The target is an N-acetyltransferase domain-containing protein.

Target sequence: MAISKATETDIPTIQNLAKKSWNSAYANILEQEQIDYMLGLMYSESTLQTHFENPNYQYYLIEEDEVFLGFIGFEFHKEPDTTKLHRIYFLKEAQGKGLGKKALEFVKTETRKSGDKRLTLTVNKNNNAKSFYESQGFKVYDEAIFDIGNGYIMDDYLMEFIVAK

Starting minibinder: DVFIVDDLGEFFAKFKGEIFEKVEDSESLKEVLQRAKEKGKDMIIAYFFLFMYAQGRISEKKAIEKIEKYLN

Modelled complex:
């Protein structure tokens, strides 16, 4: 497995990996046009270009046997001494290979190298990824309530890993 | 292993004004959302359909239908 830093020239690769992942995750729930609409907003060229303009915002591609299998997005210094892991995407065929563990160890190392003391993330309470992050030494430290109007919320766990003392 | 993790809560929060306005105007949407909450379903799926409705990509009737199908 190789983890390589992405640049703006990799935007099409990131977009393709996101599309394949959403198709695998949501095909039985969302129609293709709905998936394409969401990805067009979240992973537009202009959105990704904005991330690459921020020197603290990092994208990395995950590769095995010269095939891209996923990507990682994280941001140094999102809060004082804190790196935020924004996203991890793996293709369905990449699952069960321990690649998630290796990707997280990479981000923990980059967090420490940046001078940040803490790596944080959010995960929806219904997402199975919570138990994965706990197995990797993350702990829930709070809950995030995203008010989406009229008393309706998204309720996420806020999780942290302390990389230095 | 992890399949997809992203900041979807933060994404939907950016559109809360639009979603709120549409939901407030529909008793049928309020009812189906309350049922989803009471059943303990993953609300992120319901929010995808609310967002699509708020953006004019699907009708109110279609949004209700899709959320109800997900609940069952």
């Amino acid at each position: 497995m190789a983890i390589s830093k992405a640049t703006e020239t990799d935007i099409p690769t990131i977009q393709n990996l996101a599309k394949k992942s959403w198709n695998s995750a949501y095909a039985n729930i969302l129609e293709q046009e709905q998936i394409d609409y969401m990805l067009g907003l979240m992973y537009s060229e202009s959105t990704l270009q904005t991330h690459f303009e921020n020197p603290n915002y990092q994208y990395y591609l995950i590769e095995e046997d010269e095939v891209f299998l996923g990507f990682i997005g994280f941001e140094f210094h999102k809060e004082p001494d804190t790196t935020k892991l924004h996203r991890i995407y793996f293709l369905k065929e990449a699952q069960g290979k321990g690649l998630g563990k290796k990707a997280l160890e990479f981000v923990k190392t980059e967090t420490r190298k940046s001078g940040d003391k803490r790596l944080t993330l959010t995960v929806n309470k219904n997402n199975n990824a919570k138990s994965f992050y706990e197995s990797q030494g993350f702990k829930v430290y709070d809950e995030a309530i995203f008010d989406i109007g009229n008393g309706y919320i998204m309720d996420d766990y806020l999780m942290e890993f302390i990389v230095a003392k | 292993d992890v399949f997809i993790v992203d900041d979807l809560g933060e994404f939907f929060a950016k559109f809360k004004g639009e979603i709120f306005e549409k939901v407030e105007d529909s008793e049928s949407l309020k009812e189906v959302l309350q049922r989803a909450k009471e059943k303990g379903k993953d609300m992120i799926i319901a929010y995808f359909f609310l967002f699509m409705y708020a953006q004019g990509r699907i009708s109110e009737k279609k949004a209700i239908e899709k959320i109800e199908k997900y609940l069952n």

All structures and binding effects described here were predicted by computation, not measured.

## Round 1: V5I + R57E

Introducing V5I + R57E left predicted binding about steady, so the starting design remained the current lead. On the binder's strand, I5 kept valine's backbone hydrogen bond to target I88 and added packing against it, to no evident benefit. Binder loop residue 57 lay against target Y37 with either charge.

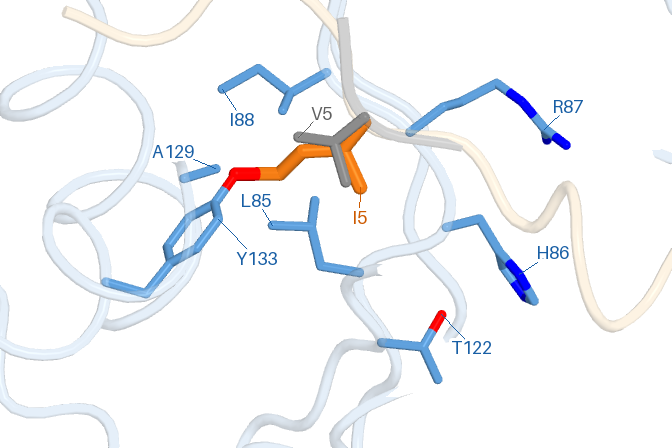
V5I near target I88 and Y133, with the old side chain gray, the new one orange and target residues blue. Here and below, any dashes link polar atoms that lie close in one sampled model; some don't hold up in repeat predictions, and the text doesn't count them.

## Round 2: F3V + D42G

With F3V + D42G, the modelled hold was neither tighter nor looser. Strand position 3 only grazed target I88, Y89 and F90 before and after. Glycine removed a loop contact with target N126, which therefore seemed dispensable.

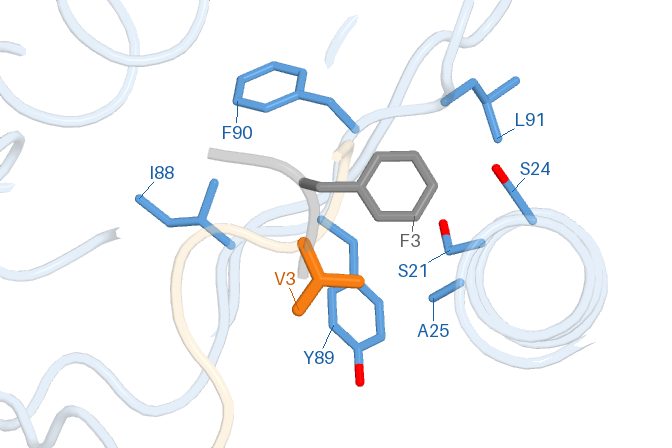
F3V beside target I88, Y89 and F90.

## Round 3: E10K + I19V

The E10K + I19V variant was predicted to engage the target less strongly than the current lead. In the first helix, K10 packed against target F146 but brought a positive charge near target K84, a plausible source of repulsion. V19 lost a faint contact with target I148, and the strand's backbone bond to target I88 also disappeared.

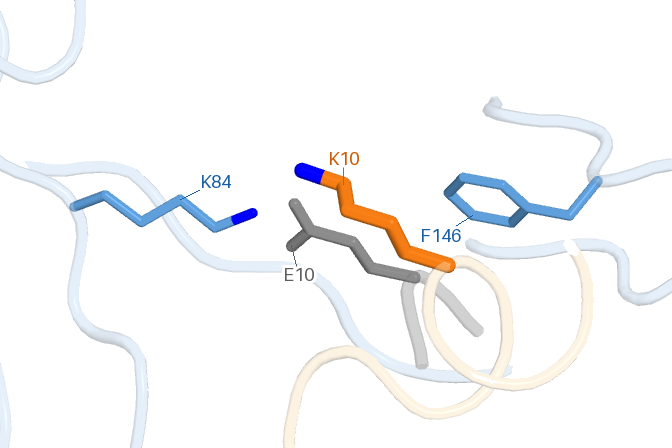
E10K with target K84 and F146.

## Round 4: E24L + K66Y

E24L + K66Y registered no real change in predicted binding. Leucine gave up the first helix's hydrogen bond to target N150, and tyrosine the fourth helix's salt bridge to target E31. Neither polar link appeared essential.

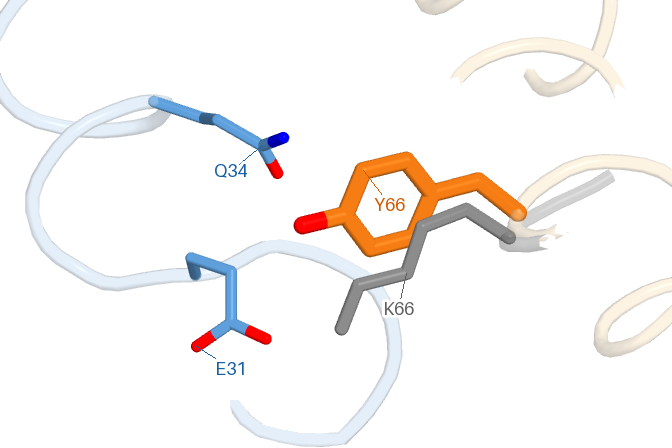
K66Y near target E31 and Q34.

## Round 5: D1N + F3H + F12Y + F51Q

D1N + F3H + F12Y + F51Q gave a far worse predicted binder. N1 stayed peripheral and H3 met target A25. In the first and third helices, Y12 and Q51 both lost target M38, and Q51 also left target L41 while hydrogen-bonding to Y37. Adding polarity against this greasy patch probably hurt, though no change was isolated.

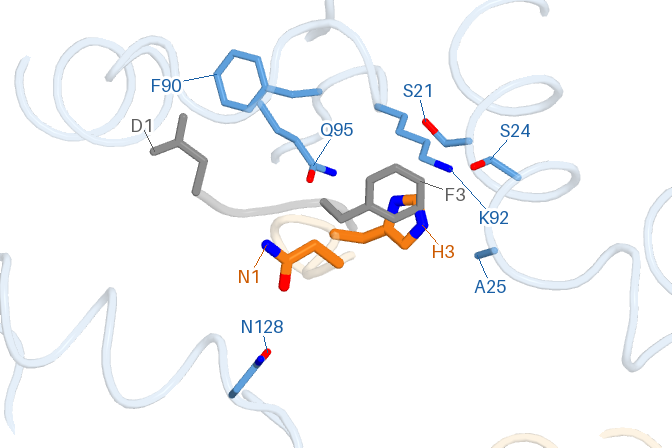
F3H and D1N with target A25, F90 and Q95.

## Round 6: G9V + I44V

Given G9V + I44V, expected binding was essentially unaltered. In the first helix, V9 gained packing against target F146, M154 and D156, while the shorter V44 in the third helix let go of M154. Gain and loss may have cancelled.

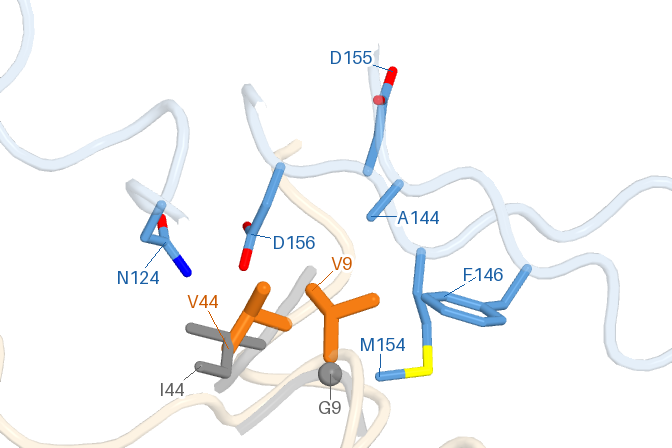
G9V and I44V around target N124, F146, M154 and D156.

## Round 7: F12Y + F20Y + E24D + F48M

When F12Y + F20Y + E24D + F48M was introduced, predicted binding became far looser. The variant could not be placed reliably, so its contacts were unknown. Previously, binder F20 and E24 had touched the target loop around N150, F12 had covered target M38 and M154, and F48 had nestled among target W22, Y26, L30 and M38. Disturbing the latter two hydrophobic contacts was a plausible cause.

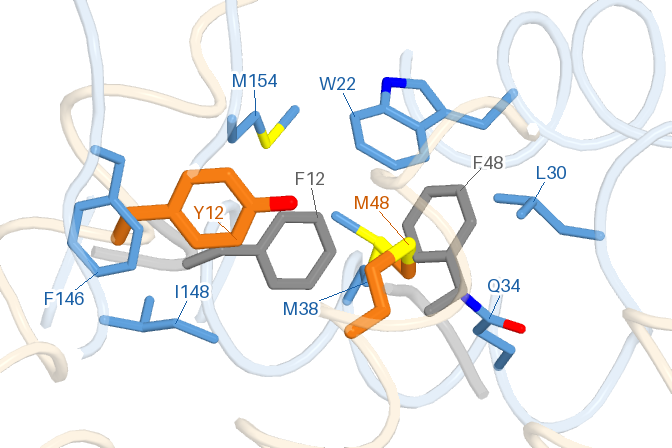
F48M and F12Y with target W22, L30, M38 and M154.

## Round 8: V5H + Q34K

V5H + Q34K tightened the modelled hold, and this variant became the current lead. H5 kept the backbone bond to target I88, packed against target L121 and Y133, and hydrogen-bonded to Y133 and the target's T122 backbone. Histidine offers a flat ring with polar nitrogens, which suits a site mixing hydrophobic and polar groups. Binder position 34, in the second helix, only brushed target Y152 either way, making H5 the likelier contributor, though it was not tested alone.

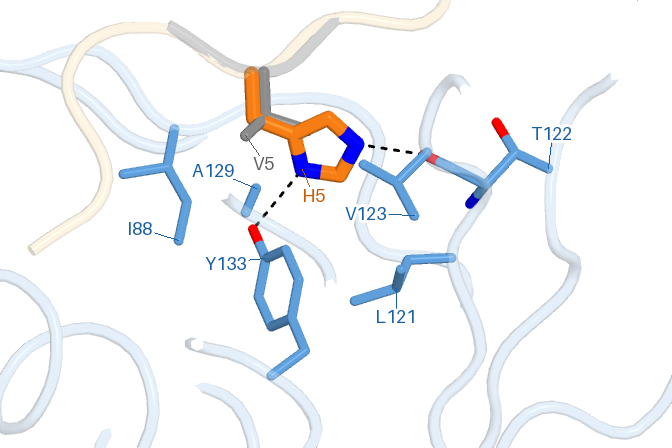
V5H among target I88, L121, T122 and Y133.

## Round 9: K37Q + M52L

The K37Q + M52L variant engaged the target more strongly in the prediction and took over as the current lead. Second-helix Q37 kept lysine's hydrogen bond to the target's G151 backbone. Third-helix L52 stayed against target Q34 and Y37 but lost M38. Elsewhere, binder K30 gained packing with target Y152, and binder K41 a backbone bond to target N126. The changed residues' own contacts did not explain the gain.

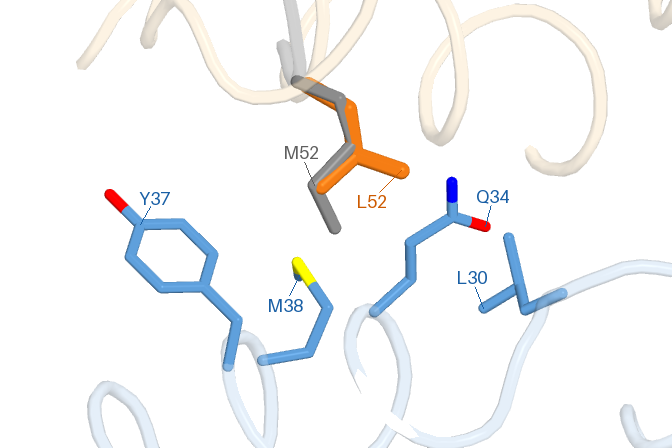
M52L beside target Q34, Y37 and M38.

## Round 10: D7P + I45F

D7P + I45F was a large predicted regression from the current lead, with no dependable bound structure. Binder D7, just past the strand, had hydrogen-bonded to target H86, and third-helix I45 had touched target I29. Proline lacks a backbone NH and restricts the chain, so it may have distorted the strand's exit, although the bulkier F45 could share the blame.

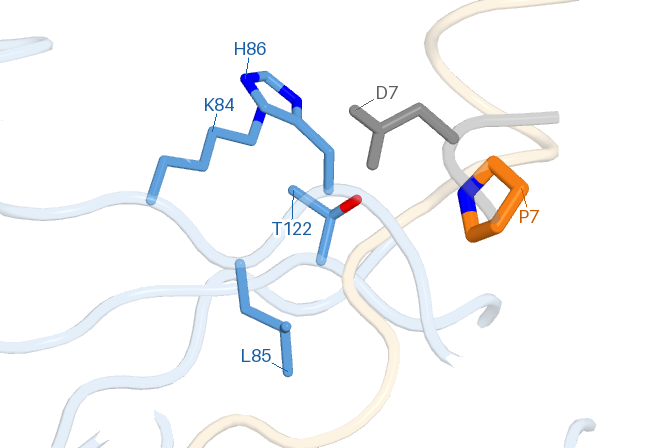
D7P, laid onto the earlier design's pose, near target K84, H86 and T122.

## Round 11: D6Q + I44M

D6Q + I44M was modelled as a worse binder. On the strand, Q6 retained hydrogen bonds to target Y43 and Y89 but, being neutral, lost the salt bridge to target R87. M44 kept target M154 and lost N124, while binder D7 slipped off target H86. The missing charge was a reasonable suspect.

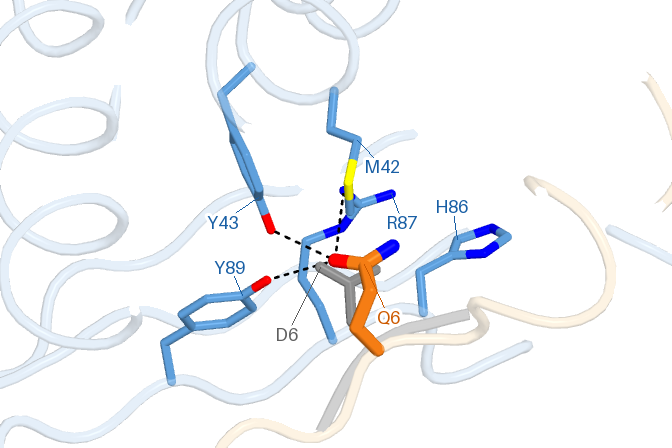
D6Q with target Y43, R87 and Y89.

## Round 12: D1P + F3I + E24D + F48W

Given D1P + F3I + E24D + F48W, expected binding was greatly diminished. P1 gained a backbone bond to target Q95, while I3 and D24 preserved bonds to target F90 and N150, respectively. W48 lost target L30, binder F11 and F12 came off target M38, and binder L8 off target W22. The larger ring may have pried the hydrophobic surfaces apart.

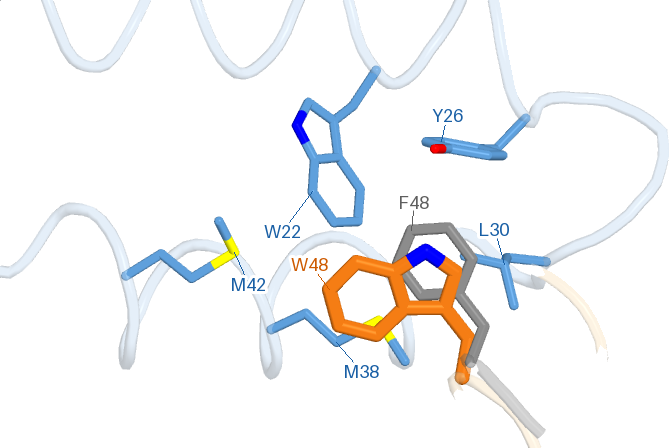
F48W among target W22, Y26, L30 and M38.

## Round 13: D1N + D7N

Introducing D1N + D7N kept predicted binding about level. N1 remained marginal, and N7 hydrogen-bonded to target T122 as well as H86. Position 7 thus appeared not to need a negative charge.

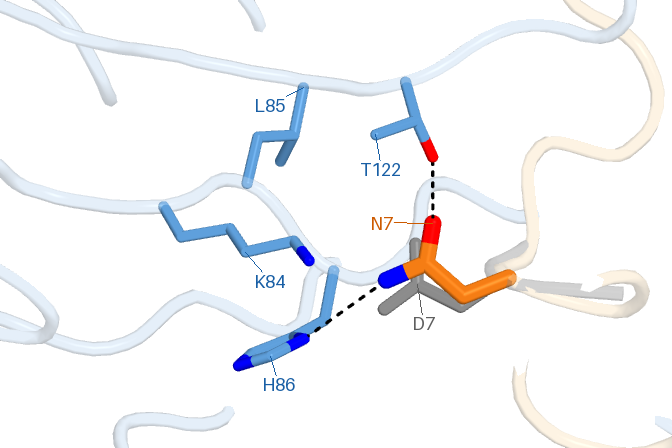
D7N beside target H86 and T122.

## Round 14: D6Y + D7T + G9W + F48W

After D6Y + D7T + G9W + F48W, the computed hold was much looser, and no trustworthy placement emerged. The changes removed the acid paired with target R87, altered the partner of target H86, and put tryptophans where glycine and phenylalanine had fitted. Lost charge and crowding were both possible causes.

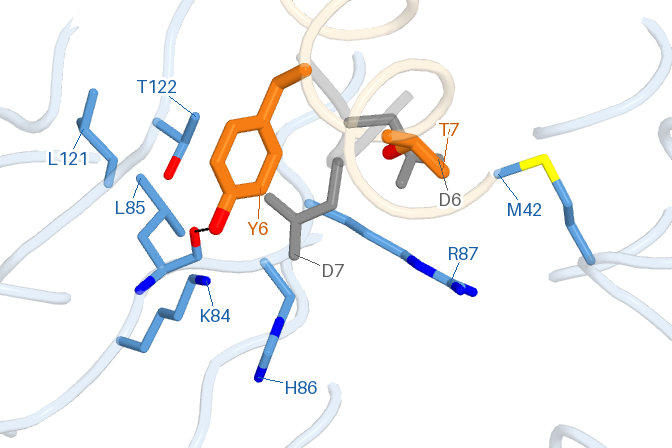
D6Y and D7T near target K84, H86 and R87.

## Round 15: I4M + I45Y

The I4M + I45Y variant was predicted to bind about as strongly as the current lead. On the strand, flexible M4 kept target S21, W22 and Y89 and reached A25 and Y26. Y45 added target Y26 to its contact with I29. Touching more of the target brought no clear advantage.

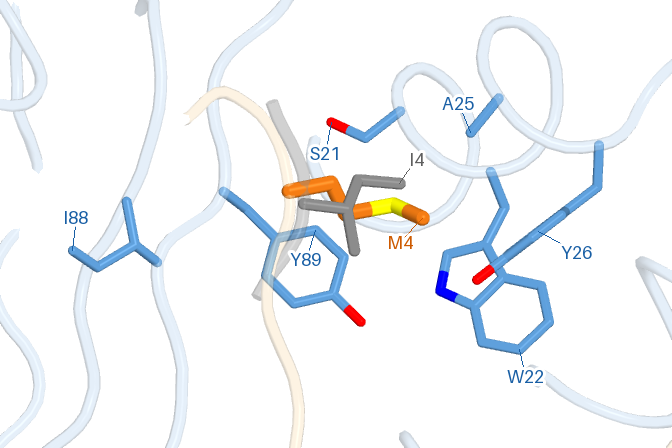
I4M with target W22, A25, Y26 and Y89.

## Round 16: F3R + D42S

F3R + D42S amounted to no appreciable predicted change from the current lead. R3 lost the backbone pairing with target F90 that F3 had by then acquired. In the loop, S42 hydrogen-bonded to target N124 and touched N126, perhaps compensating.

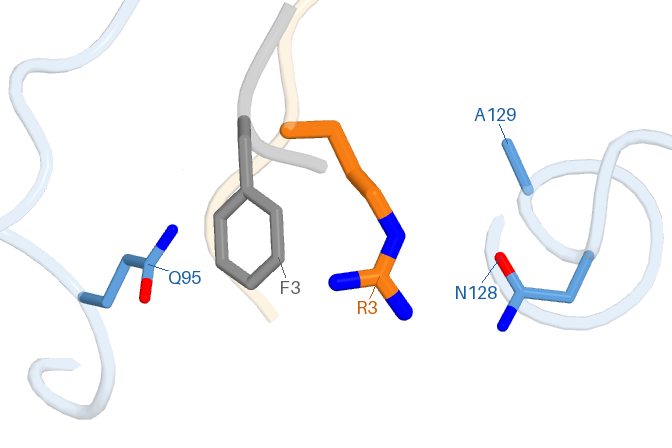
F3R with target Q95, N128 and A129.

## Round 17: F3L + H5V + D7N + F48I

F3L + H5V + D7N + F48I made a worse binder in the prediction. L3 and V5 lost their backbone bonds to target F90 and I88, histidine's side-chain bonds vanished, and N7 bonded to target T122 in place of H86. The smaller I48 no longer reached target W22 or M38. Both strand pairing and hydrophobic packing seemed to suffer.

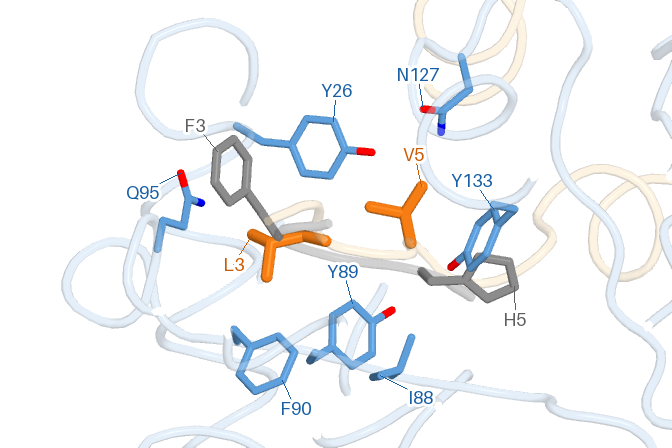
H5V and F3L near target I88, F90 and Y133.

## Round 18: D1Q + V2N + D6E + L8F

Given D1Q + V2N + D6E + L8F, expected binding improved, and the variant became the current lead. Q1 made a backbone bond to target Q95, while N2 gave up packing with target F132 and Y133. E6 lost the hydrogen bonds to target Y43 and Y89 but kept the R87 salt bridge and reached target M42. Set beside D6Q, this suggested that charge mattered more than those bonds. At the start of the first helix, F8 offered target W22 and M42 an aromatic face in place of leucine. No single change could be credited.

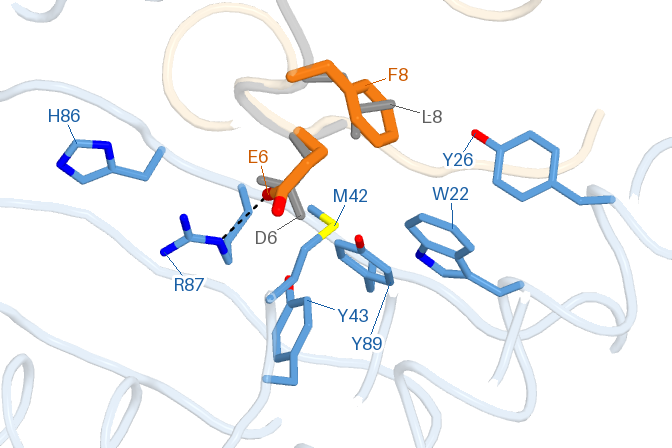
D6E and L8F with target W22, M42, R87 and Y89.

## The resulting design

The round 18 design was the best overall, predicted to bind far better than the start. It carried D1Q + V2N + V5H + D6E + L8F + Q34K + K37Q + M52L.

Final sequence: QNFIHEDFGEFFAKFKGEIFEKVEDSESLKEVLKRAQEKGKDMIIAYFFLFLYAQGRISEKKAIEKIEKYLN

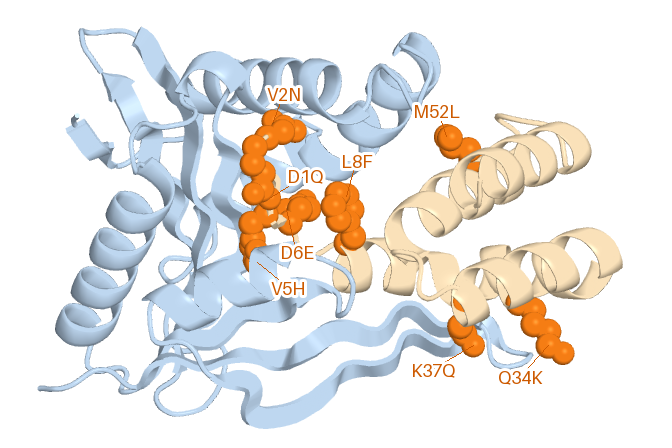
The whole final complex, with the target pale blue, the binder pale orange and side chains that differ from the start as orange spheres.

The predictions favored a binder whose backbone at positions 3, 5 and 7 paired with target F90, I88 and H86. Along that stretch, they favored a hydrophobic residue at 4, histidine at 5 facing target Y133, an acid at 6 for target R87, and aspartate or asparagine at 7. They also favored phenylalanines at binder 8, 11, 12, 48 and 51, covering the hydrophobic surface around target W22, M38 and M42. Binder positions 24, 42, 57 and 66 were more forgiving.

The changes to avoid, each inferred from variants carrying several, were replacing F48 with something larger or smaller, adding polarity at 12 or 51, removing the charge at 6, and placing proline at 7 or lysine at 10.